An antibody Fv against a small ubiquitin-related modifier from Brassiceae

A phenylalanine sits on a loop just past a helix in our target, a small ubiquitin-related modifier (SUMO) from Brassiceae plants. The helix carries acidic and basic side chains, and nearby strands offer hydrophobic ones. Every structure and binding outcome here comes from computation, not experiment.

Target sequence: MSATQEDDKKPVDEGEARIILKVKIVDGYEVIFRMQRSAQLKKLMNAFCDRNFVDFDSIIFLFDGRPLRAEQTPDELDMKDGDEIEAMLNQSGGP

Starting antibody Fv: VH: EVQLQQSGPGLVKPSQTLSLTCAISGDSNSKEKSFSNWIRQSPSRGLEWLGRTDSRKNRENDYAVSVKSRITINPDTSKNQFSLQLNSVTPEDTAVYYCARTSGQSVFSPGREIREVWGQGTMVTVSS VL: QAVVTQPASVSGSPGQSITISCTGTSSDVVNFNGISWYQQHPGKAPKLIIYEDSKRPSGISYRFSGSKSGNTASLTISGLQAEDEANYYCSSYAGTQSFGGGTKVTVL

Predicted complex (target, then binder):
């Protein structure tokens, strides 16, 4: 699934402060997103979930092994073009 | 099995609103996430996706840039239907309009299945 | 805006394999993502035959296979049969869905 939808709308200011991020799961499947570095990751997370038929509350997103929060931005986390985010099921309950 | 049945007028005057309804019948798994789409097809433009709504009514719809200012897609879960409204139509909006429903299991589910069913199509002519 | 392109037509004899290409027209990889393929017979709605580059929905013949490498995706129809004569569309998603112009497959 592609990036959340600002990139369809915009033409110009366009290249400035945008970033390409990859969201991967354990089996190697990945989806590539483009977003503004100043935008909240919530949009990327929602787009990933919608595209892949996942309930938002059922997964966790990791960057460099650390959980991402929906309100964080690429700028805040100093992400670079091509950086990878891992999506995985958020296990609850126990054995 | 899921089936989609379209209804709505086939002739619309310029500047008016095109309205179509898509009724969903058959075995619907209400627990599966689904998207309800509208697509149109014309000789000059080919297949053109117009937009979609999520089965969870509290999410904003996605619309194609070319129609975003004129389109509304509304679910009606009480009737198991969803609708298309396209405002201020011109002859360039003449096309066969299809509804389609994509549903299935999470990408994390073992043995994941995705299903997509299309309506029969409605020829809509915009002419005075 | 990125556009996907397909050849206008491809032909083959019964029993042969044919391949239809789908190429992104932009170097922007975001716009060539999650490729789907659709089959459409005259007078009928399109039918999804491949999603997520290479996966087949239930009920789609194993004769249809999809692959993707870089900015090009391919639909291969093996064991070509008369009923495979139809138009085939690739589709990509980049925030919105885009369809290729379609490829008419003719069975000789």

Numbering runs sequentially along each chain. Antibody residues are labelled heavy-chain or light-chain, and unlabelled residues are the target's.

Initially, that phenylalanine, Phe53, is surrounded by heavy-chain Lys33, Phe35, Thr102 and Ile114. Heavy-chain Phe108 lies against Ile25, Val54, Ile59, Ala87, Met88 and Leu89, while heavy-chain Lys33 and Arg59 form salt bridges with Asp50. Each step is compared with the reference, the best design so far, beginning with this one.

The first step, heavy-chain T102V + light-chain E52I, is predicted to match the reference. Valine resembles threonine in shape and keeps the CDR-H3 contact with Phe53, so the hydroxyl seems dispensable. The light-chain glutamate only grazes Tyr29 and Asn52, leaving little to lose.

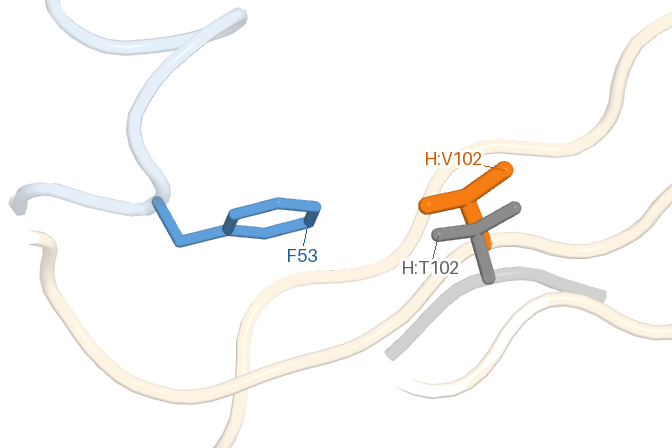
Heavy-chain T102V beside Phe53, with the old side chain gray, the new one orange and target residues blue. In every panel, a dashed line is a polar contact in that particular model; the description keeps to bonds found in a majority of the models.

After heavy-chain R56K + I114V, the antibody is expected to hold the target about as tightly as before. The lysine drops arginine's salt bridge to Asp55, and the shorter valine hardly reaches Phe53. Neither contact appears essential here.

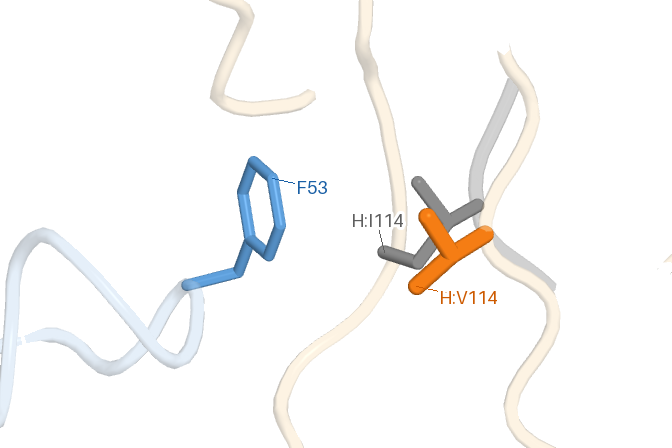
Heavy-chain I114V beside target Phe53.

With heavy-chain K33M + light-chain T96S, predicted affinity holds. Methionine in CDR-H1 gives up the Asp50 salt bridge but lies against Phe53 and Val54. The pose shifts and heavy-chain Arg56 pairs with Asp50, perhaps compensating. Light-chain position 96 has no lasting contact either way.

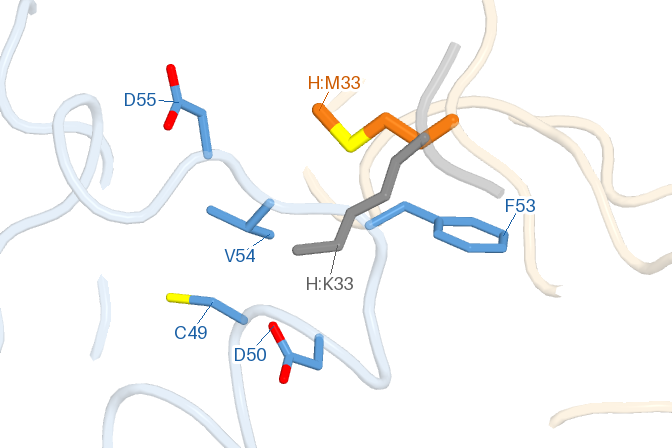
Heavy-chain K33M among target Asp50, Phe53, Val54 and Asp55.

Modelled binding deteriorates after heavy-chain R59Y + R112I. This removes the CDR-H2 arginine that meets Asn46 and Asp50, and the CDR-H3 arginine that hydrogen-bonds to the backbone of Asn52. Losing both polar links may be costly, but the variant has no reliable pose to confirm this.

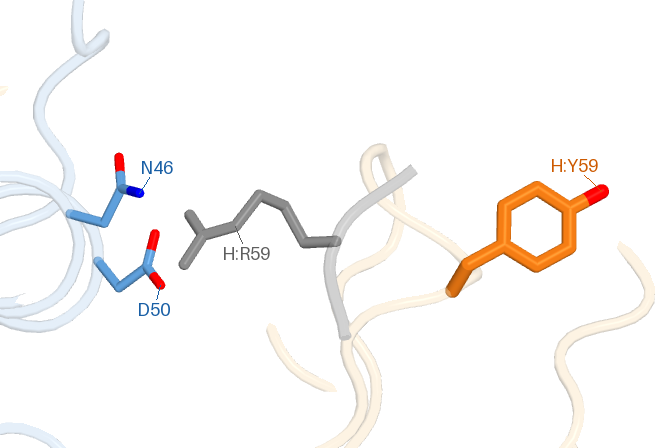
Heavy-chain R59Y laid onto the earlier pose, near target Asn46 and Asp50.

Heavy-chain V107I neither helps nor hurts predicted binding. Isoleucine keeps valine's contacts with Tyr29 and Asn52, including a backbone-to-backbone hydrogen bond with Asn52 that needs no particular side chain.

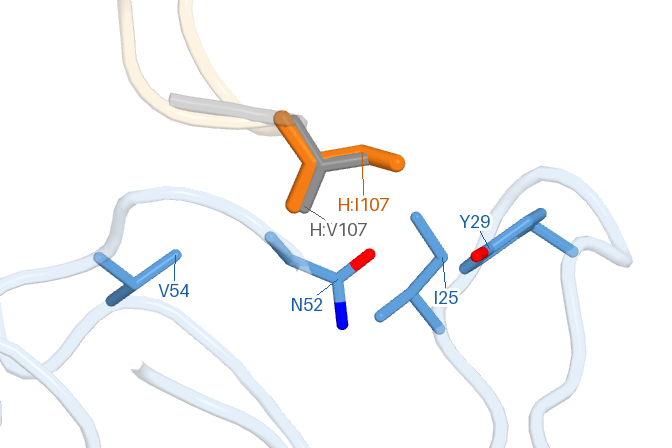
Heavy-chain V107I near target Ile25, Tyr29, Asn52 and Val54.

Heavy-chain R59E + light-chain Y93L comes out level with the reference in the prediction. The glutamate abandons Asn46 and Asp50, and the leucine in CDR-L3 only brushes Arg51, where tyrosine packed. Even charge reversal is tolerated, suggesting that the earlier double-arginine result reflects more than losing heavy-chain Arg59.

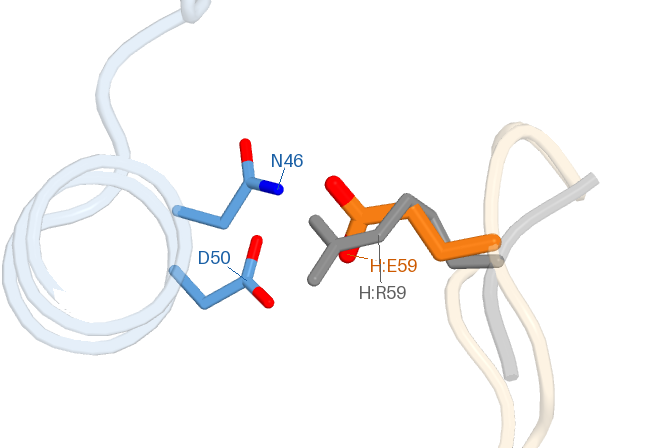
Heavy-chain R59E near target Asn46 and Asp50.

After light-chain N33F, the modelled grip is about the same. This CDR-L1 position trades hydrogen bonds with Ile32 and Arg51 for packing against Ala47 and Arg51. The pose moves and heavy-chain Arg52 pairs with Asp50, so gains may offset losses.

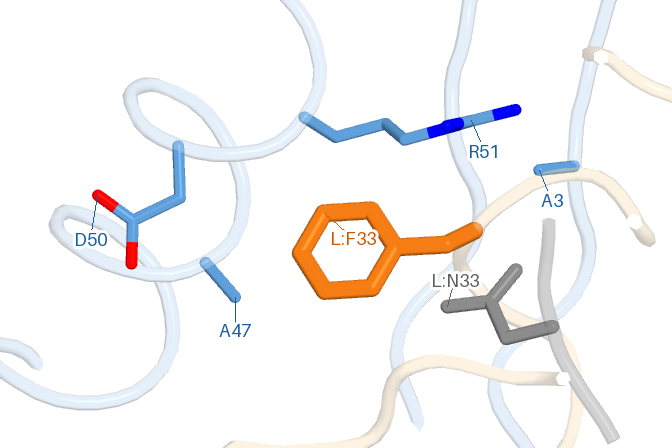
Light-chain N33F near target Ala47, Asp50 and Arg51, with the old antibody laid onto the new pose.

Predicted affinity also holds with light-chain Y93R. Packing against Arg51 gives way to a backbone hydrogen bond with the same residue. Nothing so far has displaced the starting design.

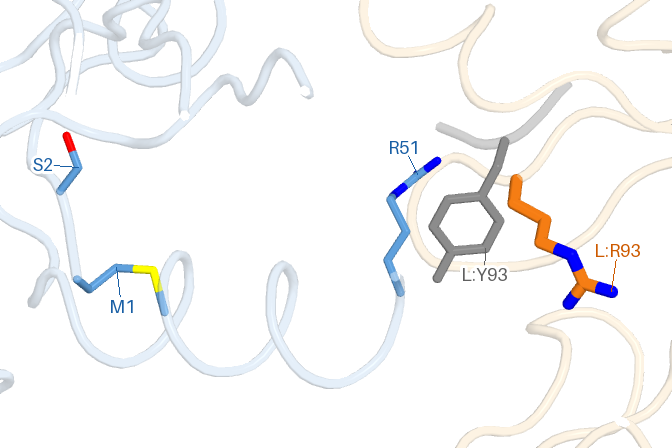
Light-chain Y93R near target Met1, Ser2 and Arg51.

Computed binding improves after heavy-chain V107I + light-chain N31Y, which becomes the reference. The isoleucine now also reaches Ile25, while the tyrosine grazes Arg34, where asparagine had no stable contact. Since V107I alone was neutral, the tyrosine probably matters, by itself or in combination, although its faint contact explains little.

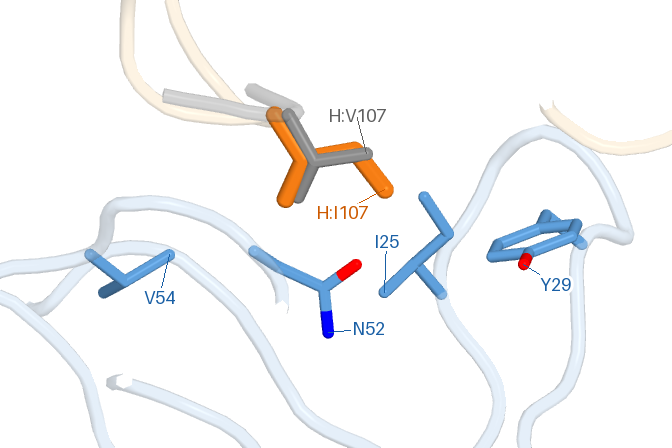
Heavy-chain V107I beside target Ile25, Tyr29, Asn52 and Val54.

On this new background, light-chain N33F hurts predicted binding. Asparagine's packing and backbone hydrogen bond at Ile32 give way to contact with the target's Phe33. The pose shifts, separating heavy-chain Ile107 from Ile25 and light-chain Glu52 from Tyr29. A replacement's effect evidently can depend on its surroundings.

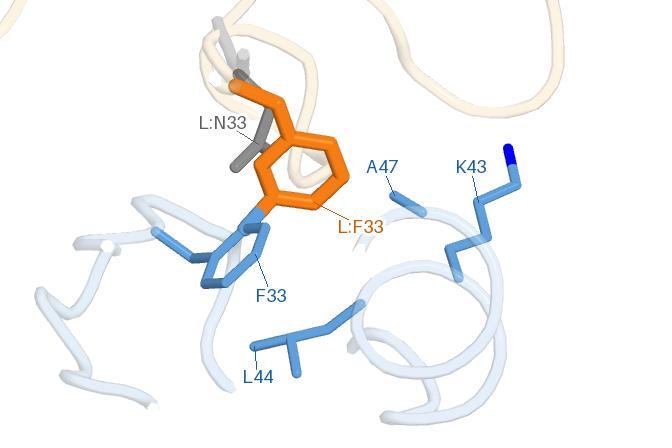
Light-chain N33F near target Phe33, Lys43, Leu44 and Ala47, with the old antibody laid onto the new pose.

Heavy-chain K57R is predicted to match the reference, and is not kept. Neither side chain at this CDR-H2 position engages the target consistently, and both carry the same charge.

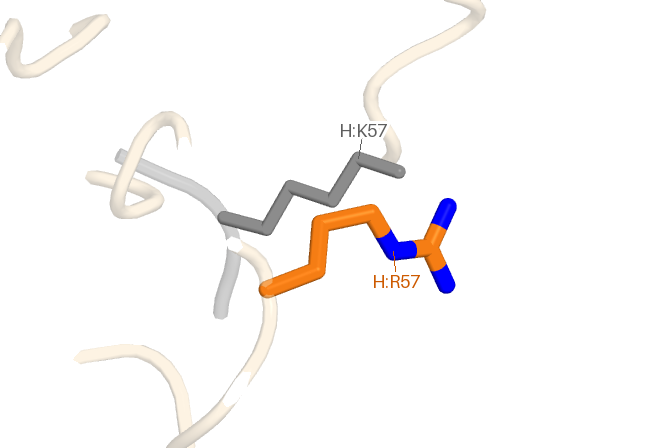
Heavy-chain K57R, with no target residue close enough to draw.

After heavy-chain F35H + R59S + light-chain G34D, the antibody is expected to hold on more tightly, and all three replacements carry forward. In a shifted pose, histidine keeps the Phe53 contact and serine hydrogen-bonds to Asp50 in place of a salt bridge. Where glycine offered almost nothing, the aspartate hydrogen-bonds to Tyr29 and forms a salt bridge with Arg51. That charge pairing is a plausible contributor, but no variant isolates it.

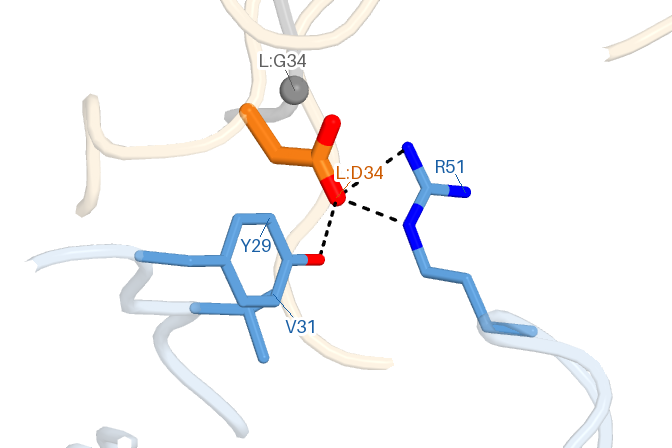
Light-chain G34D beside target Tyr29, Val31 and Arg51.

With heavy-chain K33R, predicted affinity increases, giving a new reference. The lysine has by now been pairing with Asp55. Arginine instead pairs with Asp50, stays against Phe53 and hydrogen-bonds to the backbone of Val54. Its broad guanidinium group has several hydrogen-bond donors, which probably lets it link helix and loop at once.

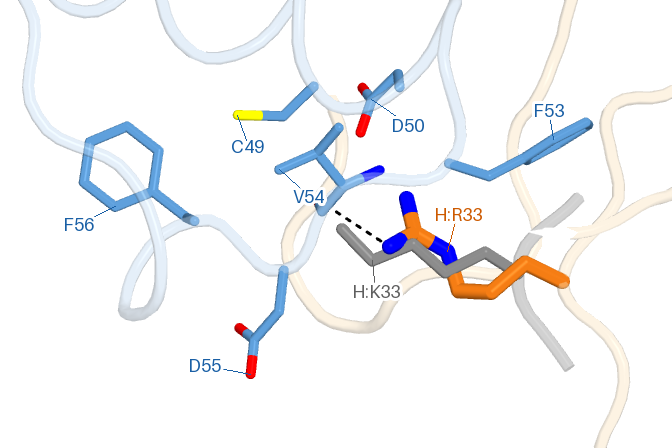
Heavy-chain K33R among target Asp50, Phe53, Val54 and Asp55.

Modelled binding deteriorates after light-chain Y31D. In the current reference, the tyrosine rests on Ile20, Lys22, Ile32 and Gly82, whereas aspartate finds no lasting partner. A short, charged side chain seems a poor substitute for a ring on this largely nonpolar surface.

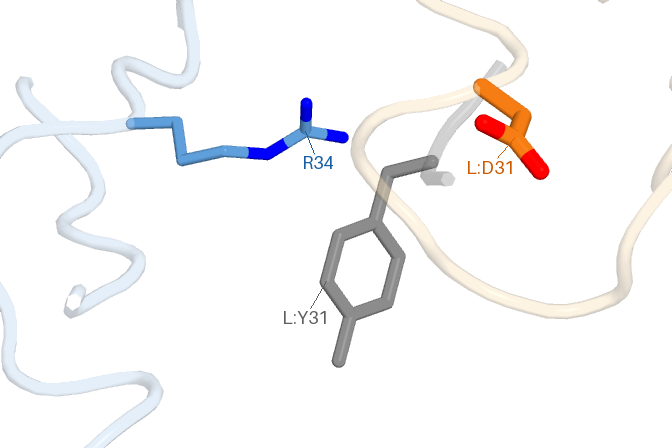
Light-chain Y31D near target Arg34, with the old antibody laid onto the new pose.

Heavy-chain R33I + S59V + S106G hurts predicted binding severely. Isoleucine packs against Phe53 and Val54 but cannot make arginine's salt bridge or hydrogen bond, and valine loses serine's hydrogen bond to Asp50. Glycine keeps only faint contacts and may loosen CDR-H3. Removing two polar partners of Asp50 is a likely cause, though the replacements cannot be separated.

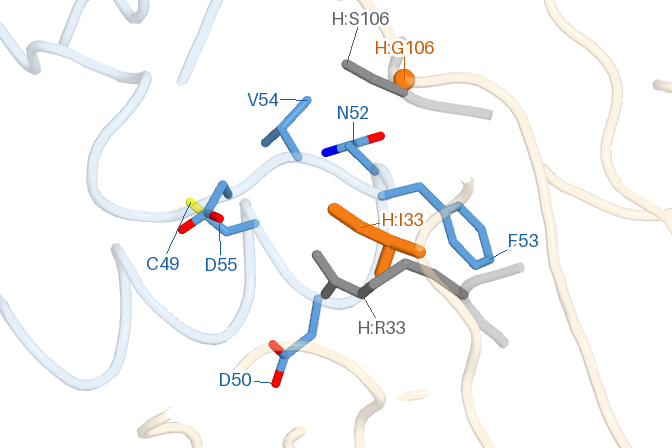
Heavy-chain R33I and S106G near target Asp50, Asn52, Phe53 and Val54.

Heavy-chain H35F + S103T is predicted to fall far below the reference. Position 35 still packs against Phe53 and position 103 still just brushes it, so the local contacts explain little. The pose does move, and heavy-chain Arg56 leaves Asn46 and Asp50 for Asp55. Added bulk may disturb the fit.

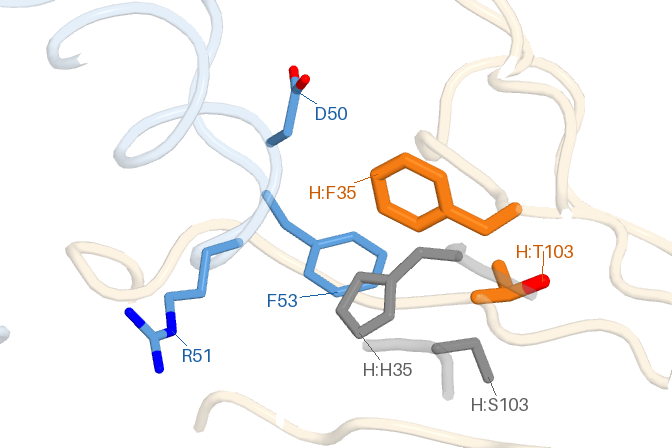
Heavy-chain H35F and S103T near target Asp50, Arg51 and Phe53.

After heavy-chain T102I + light-chain Y31R + Y93W, the modelled hold is far looser. Isoleucine gains packing against Phe53, but the pose shifts. The arginine only grazes Ile20, and tryptophan loses tyrosine's contacts with target Val31, Phe33 and Arg51. Losing both tyrosines' packing probably outweighs the gain.

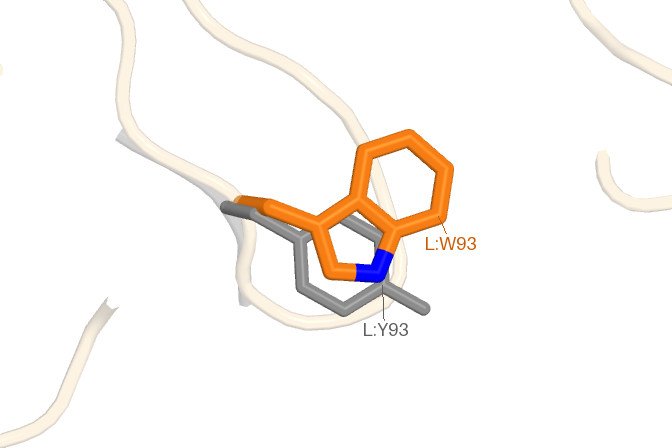
Light-chain Y93W, with the old antibody laid onto the new pose and no target residue close enough to draw.

The best design overall therefore carries heavy-chain K33R + F35H + R59S + V107I and light-chain N31Y + G34D. It is predicted to bind far better than the start, with moderate confidence in the modelled interface.

Final antibody Fv: VH: EVQLQQSGPGLVKPSQTLSLTCAISGDSNSKERSHSNWIRQSPSRGLEWLGRTDSRKNSENDYAVSVKSRITINPDTSKNQFSLQLNSVTPEDTAVYYCARTSGQSIFSPGREIREVWGQGTMVTVSS VL: QAVVTQPASVSGSPGQSITISCTGTSSDVVYFNDISWYQQHPGKAPKLIIYEDSKRPSGISYRFSGSKSGNTASLTISGLQAEDEANYYCSSYAGTQSFGGGTKVTVL

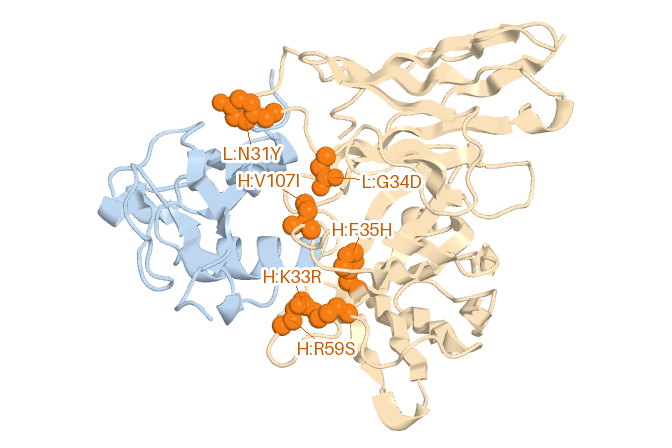
The final complex, with the target pale blue, the antibody pale orange and side chains that differ from the start as orange spheres.

For this target, the predictions favor polar partners around Asp50: arginine at heavy-chain 33, supported by heavy-chain Arg56 and Ser59. Phe53 is enclosed by heavy-chain Arg33, His35 and Ile114, and extra bulk nearby brings no evident benefit. In CDR-H3, heavy-chain Ile107 packs against Ile25 and Tyr29 and, like heavy-chain Arg112, hydrogen-bonds to the backbone of Asn52. Heavy-chain Phe108 covers the hydrophobic patch around Ile25 and Leu89, though it is never varied.

On the light chain, the predictions favor tyrosine at 31 over Ile20 and Ile32, aspartate at 34 facing Tyr29 and Arg51, and tyrosine at 93, although that position is forgiving early on. They argue against a charged side chain at light-chain 31, phenylalanine at light-chain 33 once light-chain Tyr31 is present, and replacing the partners of Asp50 with nonpolar residues in the final arrangement.